Interviewer: The target is the DUF2551 domain-containing protein from Syntrophoarchaeum, with the sequence MGEVVADRRALMEERLREYLKRDGDGMRLAMMRILLDEESISTKELYERLGKKGVRRTYRGVCAALGAMNSRLGILAISTRSGRKIYRVKPECRKLVRYVMENYGSEDG

The starting minibinder is SEEYLTEEEWFEKLLKAIYNAVEAVKEDEDAEIDDDEEFEKFIEDIAEEFDDEEDKKYLKKYKPEFIEYLREKFKKQ

Predicted complex (target, then binder):
């Protein structure tokens, strides 16, 4: 029982590290940081924040990245508020995601 | 890589990525995705977010089916 739980967390940690390591234009890291820093955020707000960080993607490209991230990692919860889709990092994933973002570069040392 | 998925499982996995990306777009009434050329670009943008060659292979293989799905989702009335 405990080995199965540990294997799942280790697998998710590995998937998060691989996702962030292949970040060609810095979008994956920036997107993940914004999602962690906000309790919740809409797609439009995410796009605007990424633009302010210098990420040069179209709105379509941000939507594609967000969709692919959630398909690959499954770390986002989606709700609807006032007709808008609102994204947040799932509560059960927040600590692991934060840990990986703070430590993914240092594991290569 | 270790791939143990059937063709149907690959299709469903990738359709989920398409679905999630569509849901992100549909909140923007000004989104300019309304013809096959734009649908193809959207699928290509999604494919760029997959690092695994098998994921990219199957995204390209099922592109016609994903375009048909996108046509239905962005159908103008």
């Amino acid at each position: 029982m405990g080995e199965v739980v540990a294997d799942r967390r280790a697998l998710m940690e590995e998937r998060l590290r691989e996702y962030l390591k292949r970040d060609g234009d810095g979008m994956r890291l920036a997107m993940m940081r914004i999602l962690l820093d906000e309790e919740s955020i809409s797609t439009k707000e995410l796009y605007e924040r990424l633009g302010k960080k210098g990420v040069r993607r179209t709105y379509r490209g941000v939507c594609a990245a967000l969709g692919a991230m959630n398909s690959r990692l499954g770390i986002l919860a989606i709700s609807t508020r006032s007709g808008r889709k609102i994204y947040r990092v799932k509560p059960e994933c927040r600590k692991l995601v934060r840990y990986v973002m703070e430590n993914y570069g240092s594991e290569d040392g | 890589s270790e791939e143990y998925l059937t063709e149907e499982e690959w299709f469903e996995k990738l359709l989920k990525a398409i679905y999630n990306a569509v849901e992100a777009v549909k909140e923007d009434e000004d989104a300019e995705i309304d013809d096959d050329e734009e649908f193809e670009k959207f699928i290509e943008d999604i494919a760029e977010e997959f690092d695994d060659e098998e994921d990219k292979k199957y995204l390209k293989k099922y592109k016609p089916e994903f375009i048909e799905y996108l046509r239905e989702k962005f159908k103008k009335q």

Designer: All structures and outcomes here are computed rather than measured, so every statement about binding is a prediction from a modeled interface.

Interviewer: Step one is K13Y/E23R, both in the binder's first helix. What happens?

Designer: The predicted effect is strongly negative. Beforehand, K13 grazes target S71 and E23 forms a salt bridge with target K85, while the variant has no reliable pose at all. Arginine facing lysine would turn attraction into repulsion, but the bulky tyrosine could also be responsible.

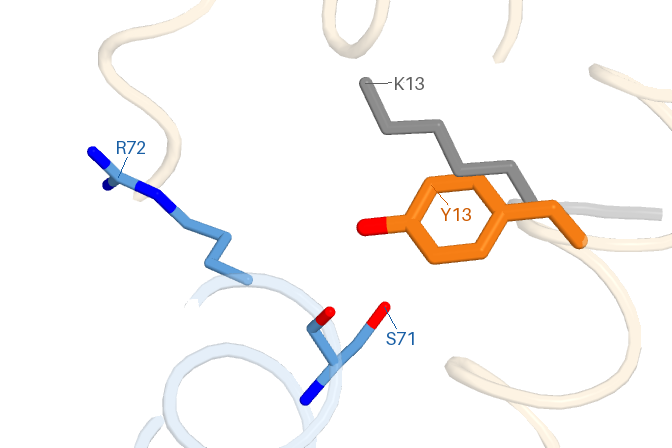
K13Y, overlaid on the earlier pose near target S71 and R72, with the old side chain gray, the new one orange and target residues blue. Throughout, dashed lines are the polar contacts of just the one model drawn; the description keeps to bonds found in a majority of the models.

Interviewer: And V25L, in the same helix?

Designer: It is predicted to boost binding. Valine rests against target C63, and leucine keeps that contact while also reaching target Y59. The extra carbon probably covers more of this hydrophobic patch, outweighing the loss of a salt bridge from binder E38 to target R60. The working design now carries L25.

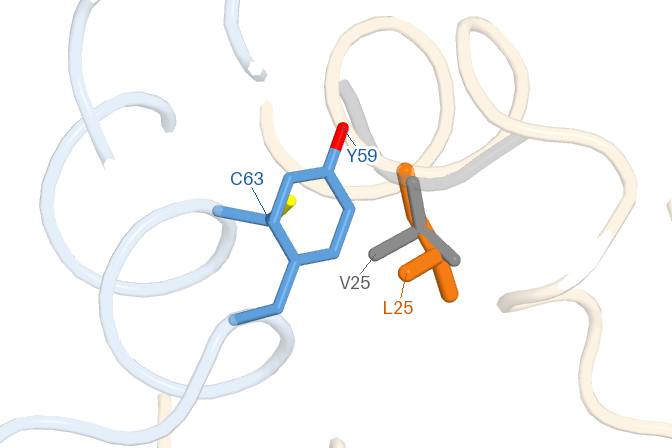
V25L beside target Y59 and C63.

Interviewer: What about A17S/K41M, one edit each in helices 1 and 2?

Designer: That is a predicted loss, so both are dropped. Serine, like alanine, only brushes target G67, A68 and S71, and methionine lies against target R60 more closely than lysine does. Burying a hydroxyl without a partner might be costly, but the contacts don't explain the result.

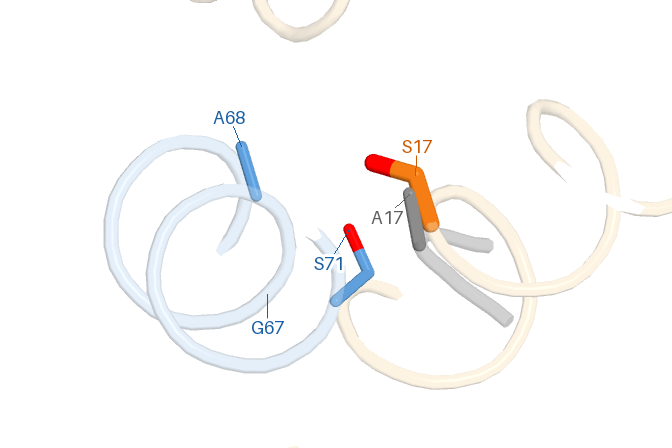
A17S with target G67, A68 and S71.

Interviewer: Next is N20S/D45E, in those same helices.

Designer: This variant is expected to be a stronger binder. The shorter serine keeps asparagine's contact with target G67 and adds a hydrogen bond to target N70. Position 45 trades its salt bridge with target R60 for glancing contacts, while binder F42 now reaches target C63. A small polar residue plausibly suits the close approach at G67, though neither edit can take the credit alone. Both join the working design.

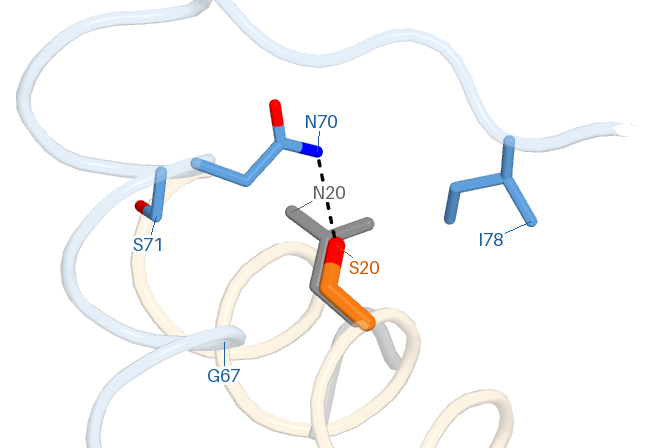
N20S near target G67, N70 and S71.

Interviewer: How does E12Q fare?

Designer: It is predicted to be neutral. Neither glutamate nor glutamine at this helix 1 position makes lasting contact with the target, which is probably why removing the charge matters little. E12 stays.

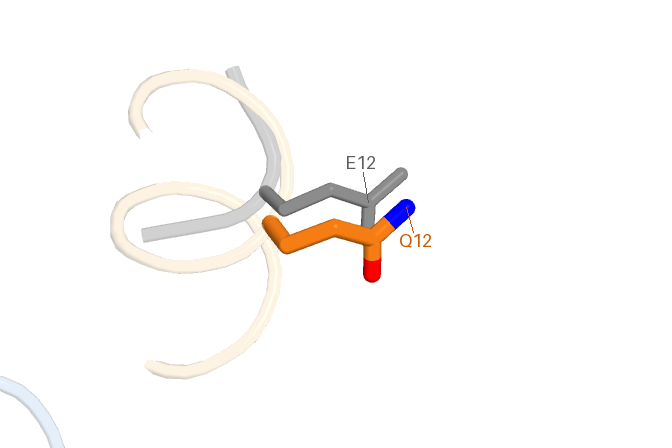
E12Q, with no target residue close enough to be drawn.

Interviewer: Then A24G/F42I, which shrinks a side chain in each of those helices?

Designer: Predicted binding is essentially unchanged. Glycine loses alanine's contact with target C63, and its backbone hydrogen bond moves from target Y87 to Y59. Isoleucine only skims target R60, whereas phenylalanine covers R60, C63 and A64.

Binder A17, A21 and E49 settle closer to the target, perhaps compensating, although other contacts go, including the salt bridge from binder E23. Neither edit is kept.

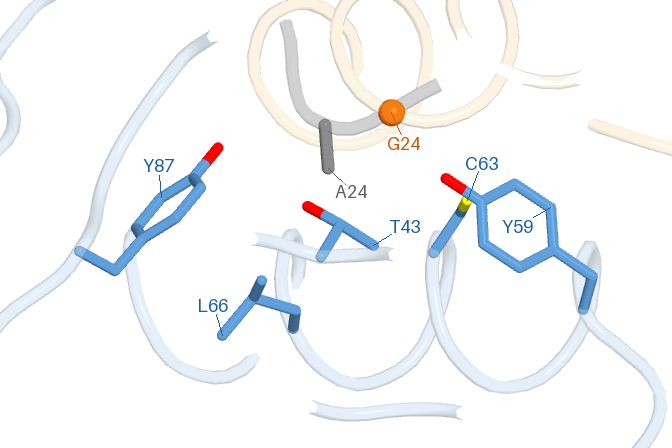
A24G among target Y59, C63 and Y87.

Interviewer: What do the predictions say about E27N/I46Y?

Designer: They point to a much weaker binder. E27, in helix 1, hydrogen-bonds to target T43 and leans on target K85, but the shorter asparagine just grazes target G83. In helix 2, tyrosine extends isoleucine's contact with target A64 to G67 and A68 and hydrogen-bonds to target S71.

Meanwhile, binder K13 and K16 lose their hold on S71, and binder S20 leaves G67. The ring may wedge helix 1 away, or the lost glutamate may matter more. The working design stands.

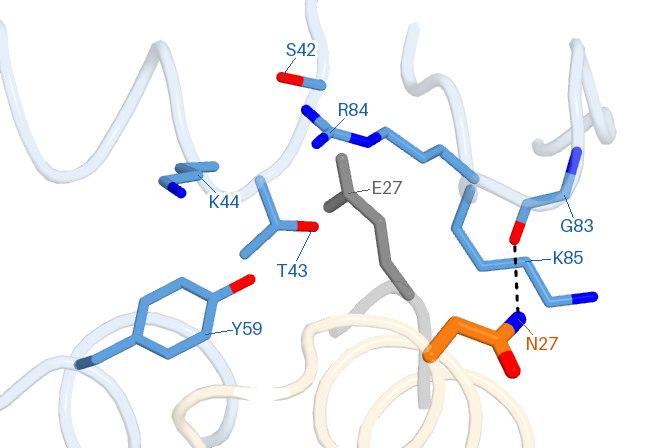
E27N near target T43, G83 and K85.

Interviewer: And A17I on its own?

Designer: It is predicted to diminish binding sharply and is set aside. Isoleucine presses against target A68 and S71, which alanine only brushes. However, binder K13 loses its backbone hydrogen bond to S71, binder K16 loses contact with that serine, and binder S20 no longer bonds to target N70. I infer that the branched side chain props the helices apart, a cost that new contacts from binder E45 don't repay.

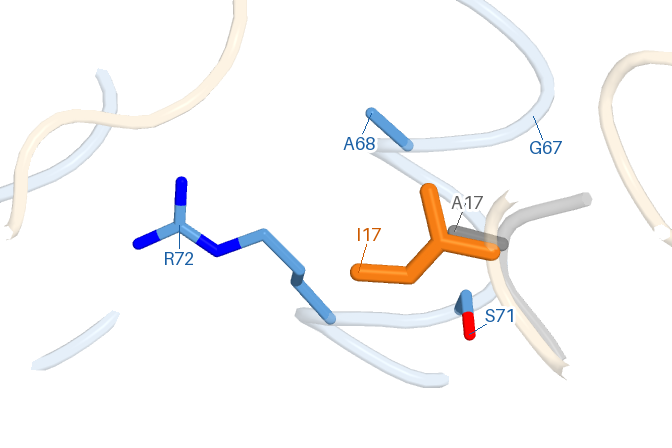
A17I facing target G67, A68 and S71.

Interviewer: What comes of I33P/D55E?

Designer: A predicted gain, and both enter the working design. In the loop after helix 1, proline sits against target R60 as isoleucine does, and nearby binder A31 gains a backbone hydrogen bond to that arginine. Binder E27 loses a hydrogen bond to target T43, and binder F42 slips off target C63.

Position 55, in helix 3, has no persistent target contact either way. Proline may stiffen the loop in a useful shape, but its effect isn't isolated.

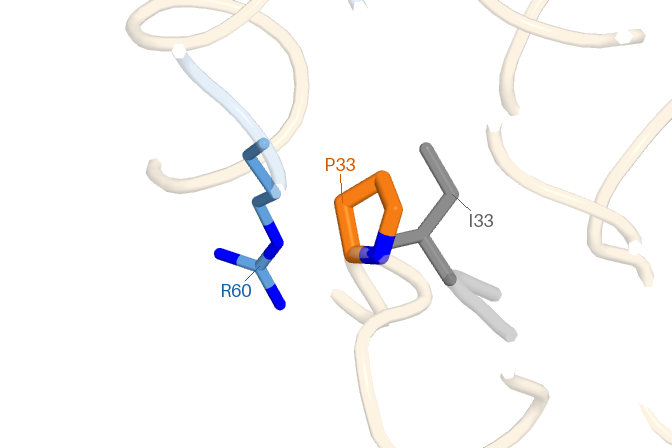
I33P beside target R60.

Interviewer: Back in helix 1, what does A24V do?

Designer: It is predicted to be deleterious, so alanine stays. Alanine touches target C63 and makes a backbone hydrogen bond to target T43, while valine fits against T43, C63 and Y87. Yet binder K13 and K16 again let go of target S71, and binder S20 bonds to the backbone of target G67 instead of N70. The extra bulk seems to shift the whole helix.

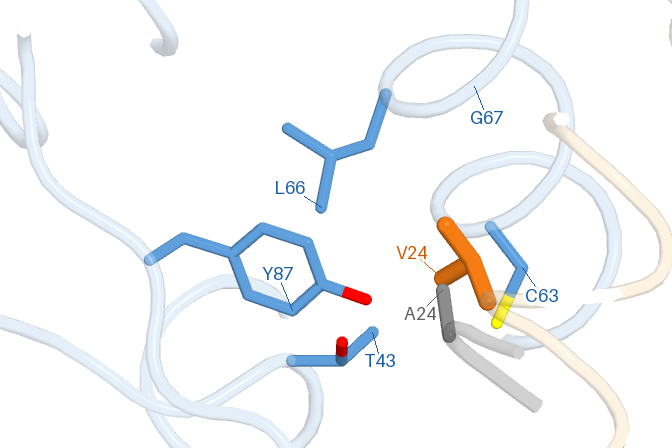
A24V among target T43, C63 and Y87.

Interviewer: Suppose A17I returns, this time as A17I/A31M?

Designer: The predicted effect is negative, and neither edit is carried forward. In the loop, methionine does what alanine does, touching target Y59 and bonding to target R60 through the backbone. Isoleucine again meets target A68 and S71, and the same contacts from binder K13, K16 and S20 disappear, despite gains that include a salt bridge from binder E55 to target R72. The drop is smaller than with A17I alone, but the working design has changed, so methionine can't be credited.

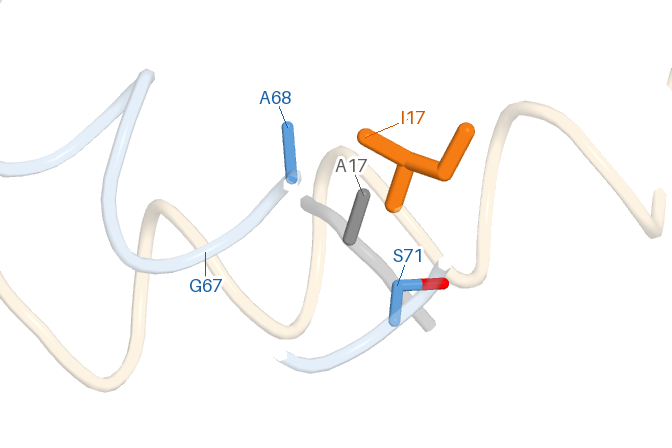
A17I next to target G67, A68 and S71.

Interviewer: How about E45K/I46L, neighbors in helix 2?

Designer: They give a large predicted loss and are discarded. Lysine lies against target R60 and G61, which glutamate only skims, and leucine reaches target A68 as well as A64. Binder K16, S20 and E27 each lose a contact. A positive charge beside R60 is probably unwelcome, although leucine's different shape could also disturb the fit.

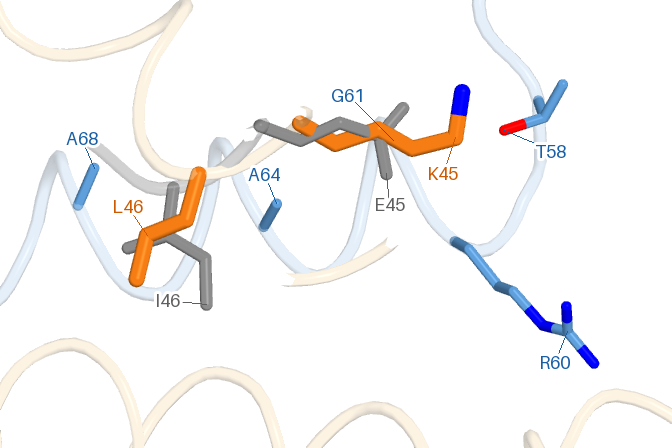
E45K/I46L near target R60, G61, A64 and A68.

Interviewer: What of D52E, in the loop after helix 2?

Designer: The predicted effect is negligible, and D52 remains. The longer glutamate forms a salt bridge with target R22, where aspartate has no stable contact. An exposed ion pair competes with water, which may be why it adds so little.

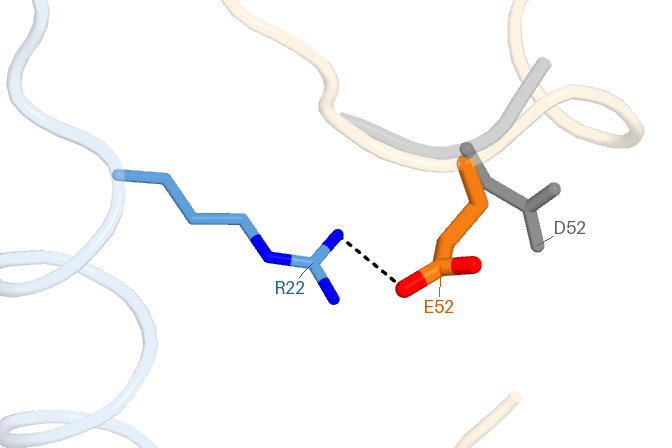
D52E with target R22.

Interviewer: And E23M/E45G, which removes two negative charges?

Designer: That is predicted to be strongly deleterious, so both glutamates stay. Methionine still touches target K85 but cannot form the salt bridge, and glycine keeps only a faint contact with target A64. Binder A24 gains contacts, while binder E27 comes off target R84. Losing acids near a basic surface could explain it, as could glycine loosening helix 2.

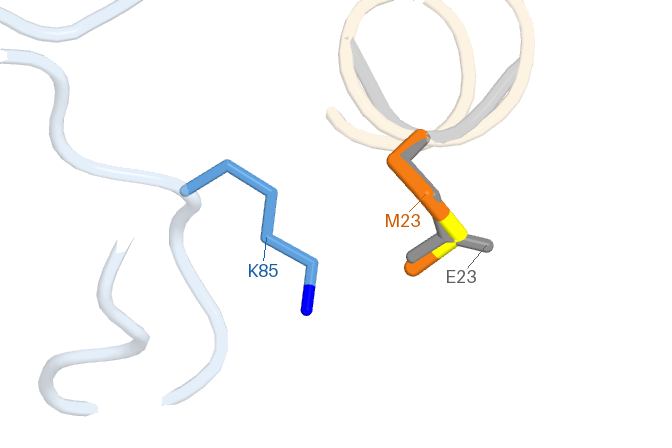
E23M beside target K85.

Interviewer: Where does A17V/V22A lead?

Designer: To a design expected to bind more weakly, which isn't adopted. Position 22, also in helix 1, stays clear of the target with either residue. Valine at 17 meets target A68 and S71, and binder K13, K16 and S20 lose the same contacts as with isoleucine. That suggests crowding again, though V22A could affect the binder's own fold.

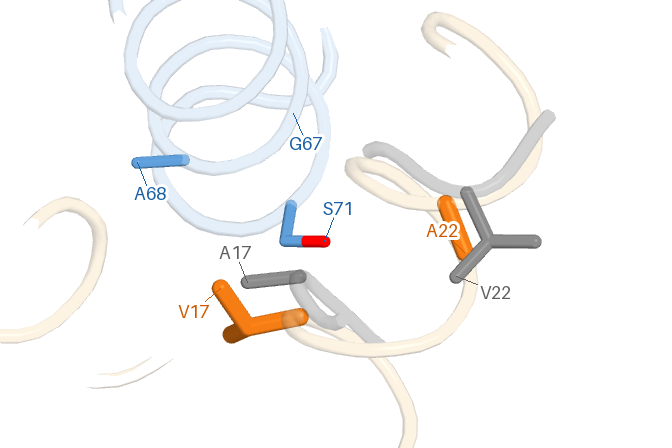
A17V/V22A with target G67, A68 and S71.

Interviewer: What is the outcome for A21Y/P33Y?

Designer: The pair is predicted to diminish binding greatly, and no trustworthy pose emerges. In the working design, A21 sits in helix 1 just off target C63, A64 and G67, and P33 rests on target R60. A tyrosine ring probably has no room at 21, and replacing proline may also relax the loop. Both are left out.

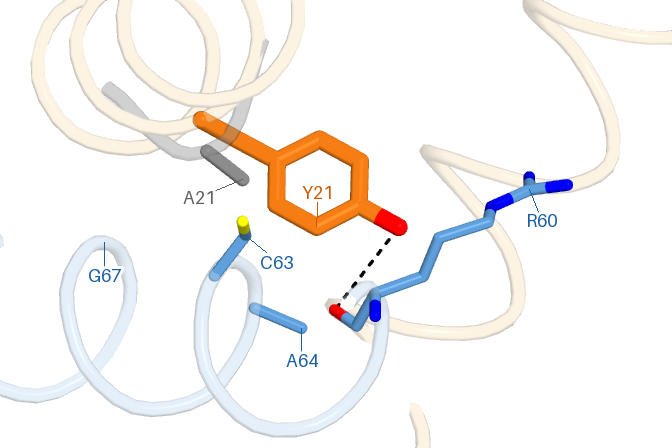
A21Y near target R60, C63, A64 and G67.

Interviewer: Which design comes out best overall?

Designer: The one carrying N20S/V25L/I33P/D45E/D55E. It has a confidently modeled interface and is expected to be a much stronger binder than the start. Its sequence is SEEYLTEEEWFEKLLKAIYSAVEALKEDEDAEPDDDEEFEKFIEEIAEEFDDEEEKKYLKKYKPEFIEYLREKFKKQ

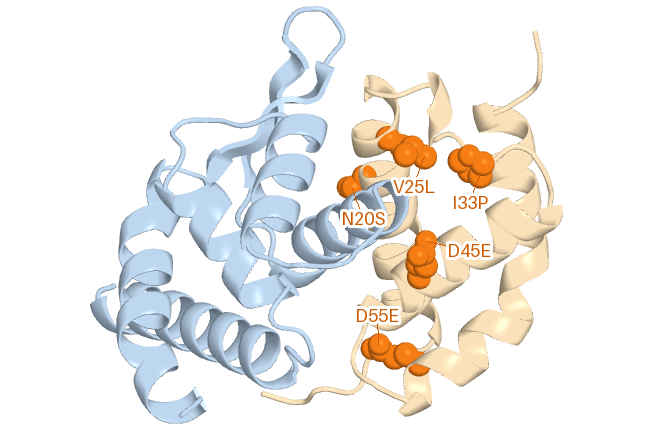
The final complex, with the target pale blue, the binder pale orange and side chains that differ from the start as orange spheres.

Interviewer: So what does this target want from a binder?

Designer: The predictions favor a close fit to the target helix running from Y59 to R72. That means small residues at binder positions 17, 20, 21 and 24, with S20 bonding to target N70 and binder K13 and K16 able to reach target S71.

Larger hydrophobic side chains belong around them. Binder L25 covers target Y59 and C63, and V25L is the only edit with a predicted gain on its own. Binder F42, I46 and F50 lie along target A64 and A68, while the loop holding P33 meets target R60.

Acidic residues suit the basic rim. Binder E23 pairs with target K85, E27 with R84, and E38 with R60. Binder E49 and D51 engage target R28, R57 and R72, though these two acids are never varied.

The predictions argue against extra bulk at 17 and 24, where added local contact costs hydrogen bonds elsewhere. With less certainty, because the edits come in pairs, they also disfavor tyrosine at 21 or 46 and giving up the acids at 23, 27 or 45.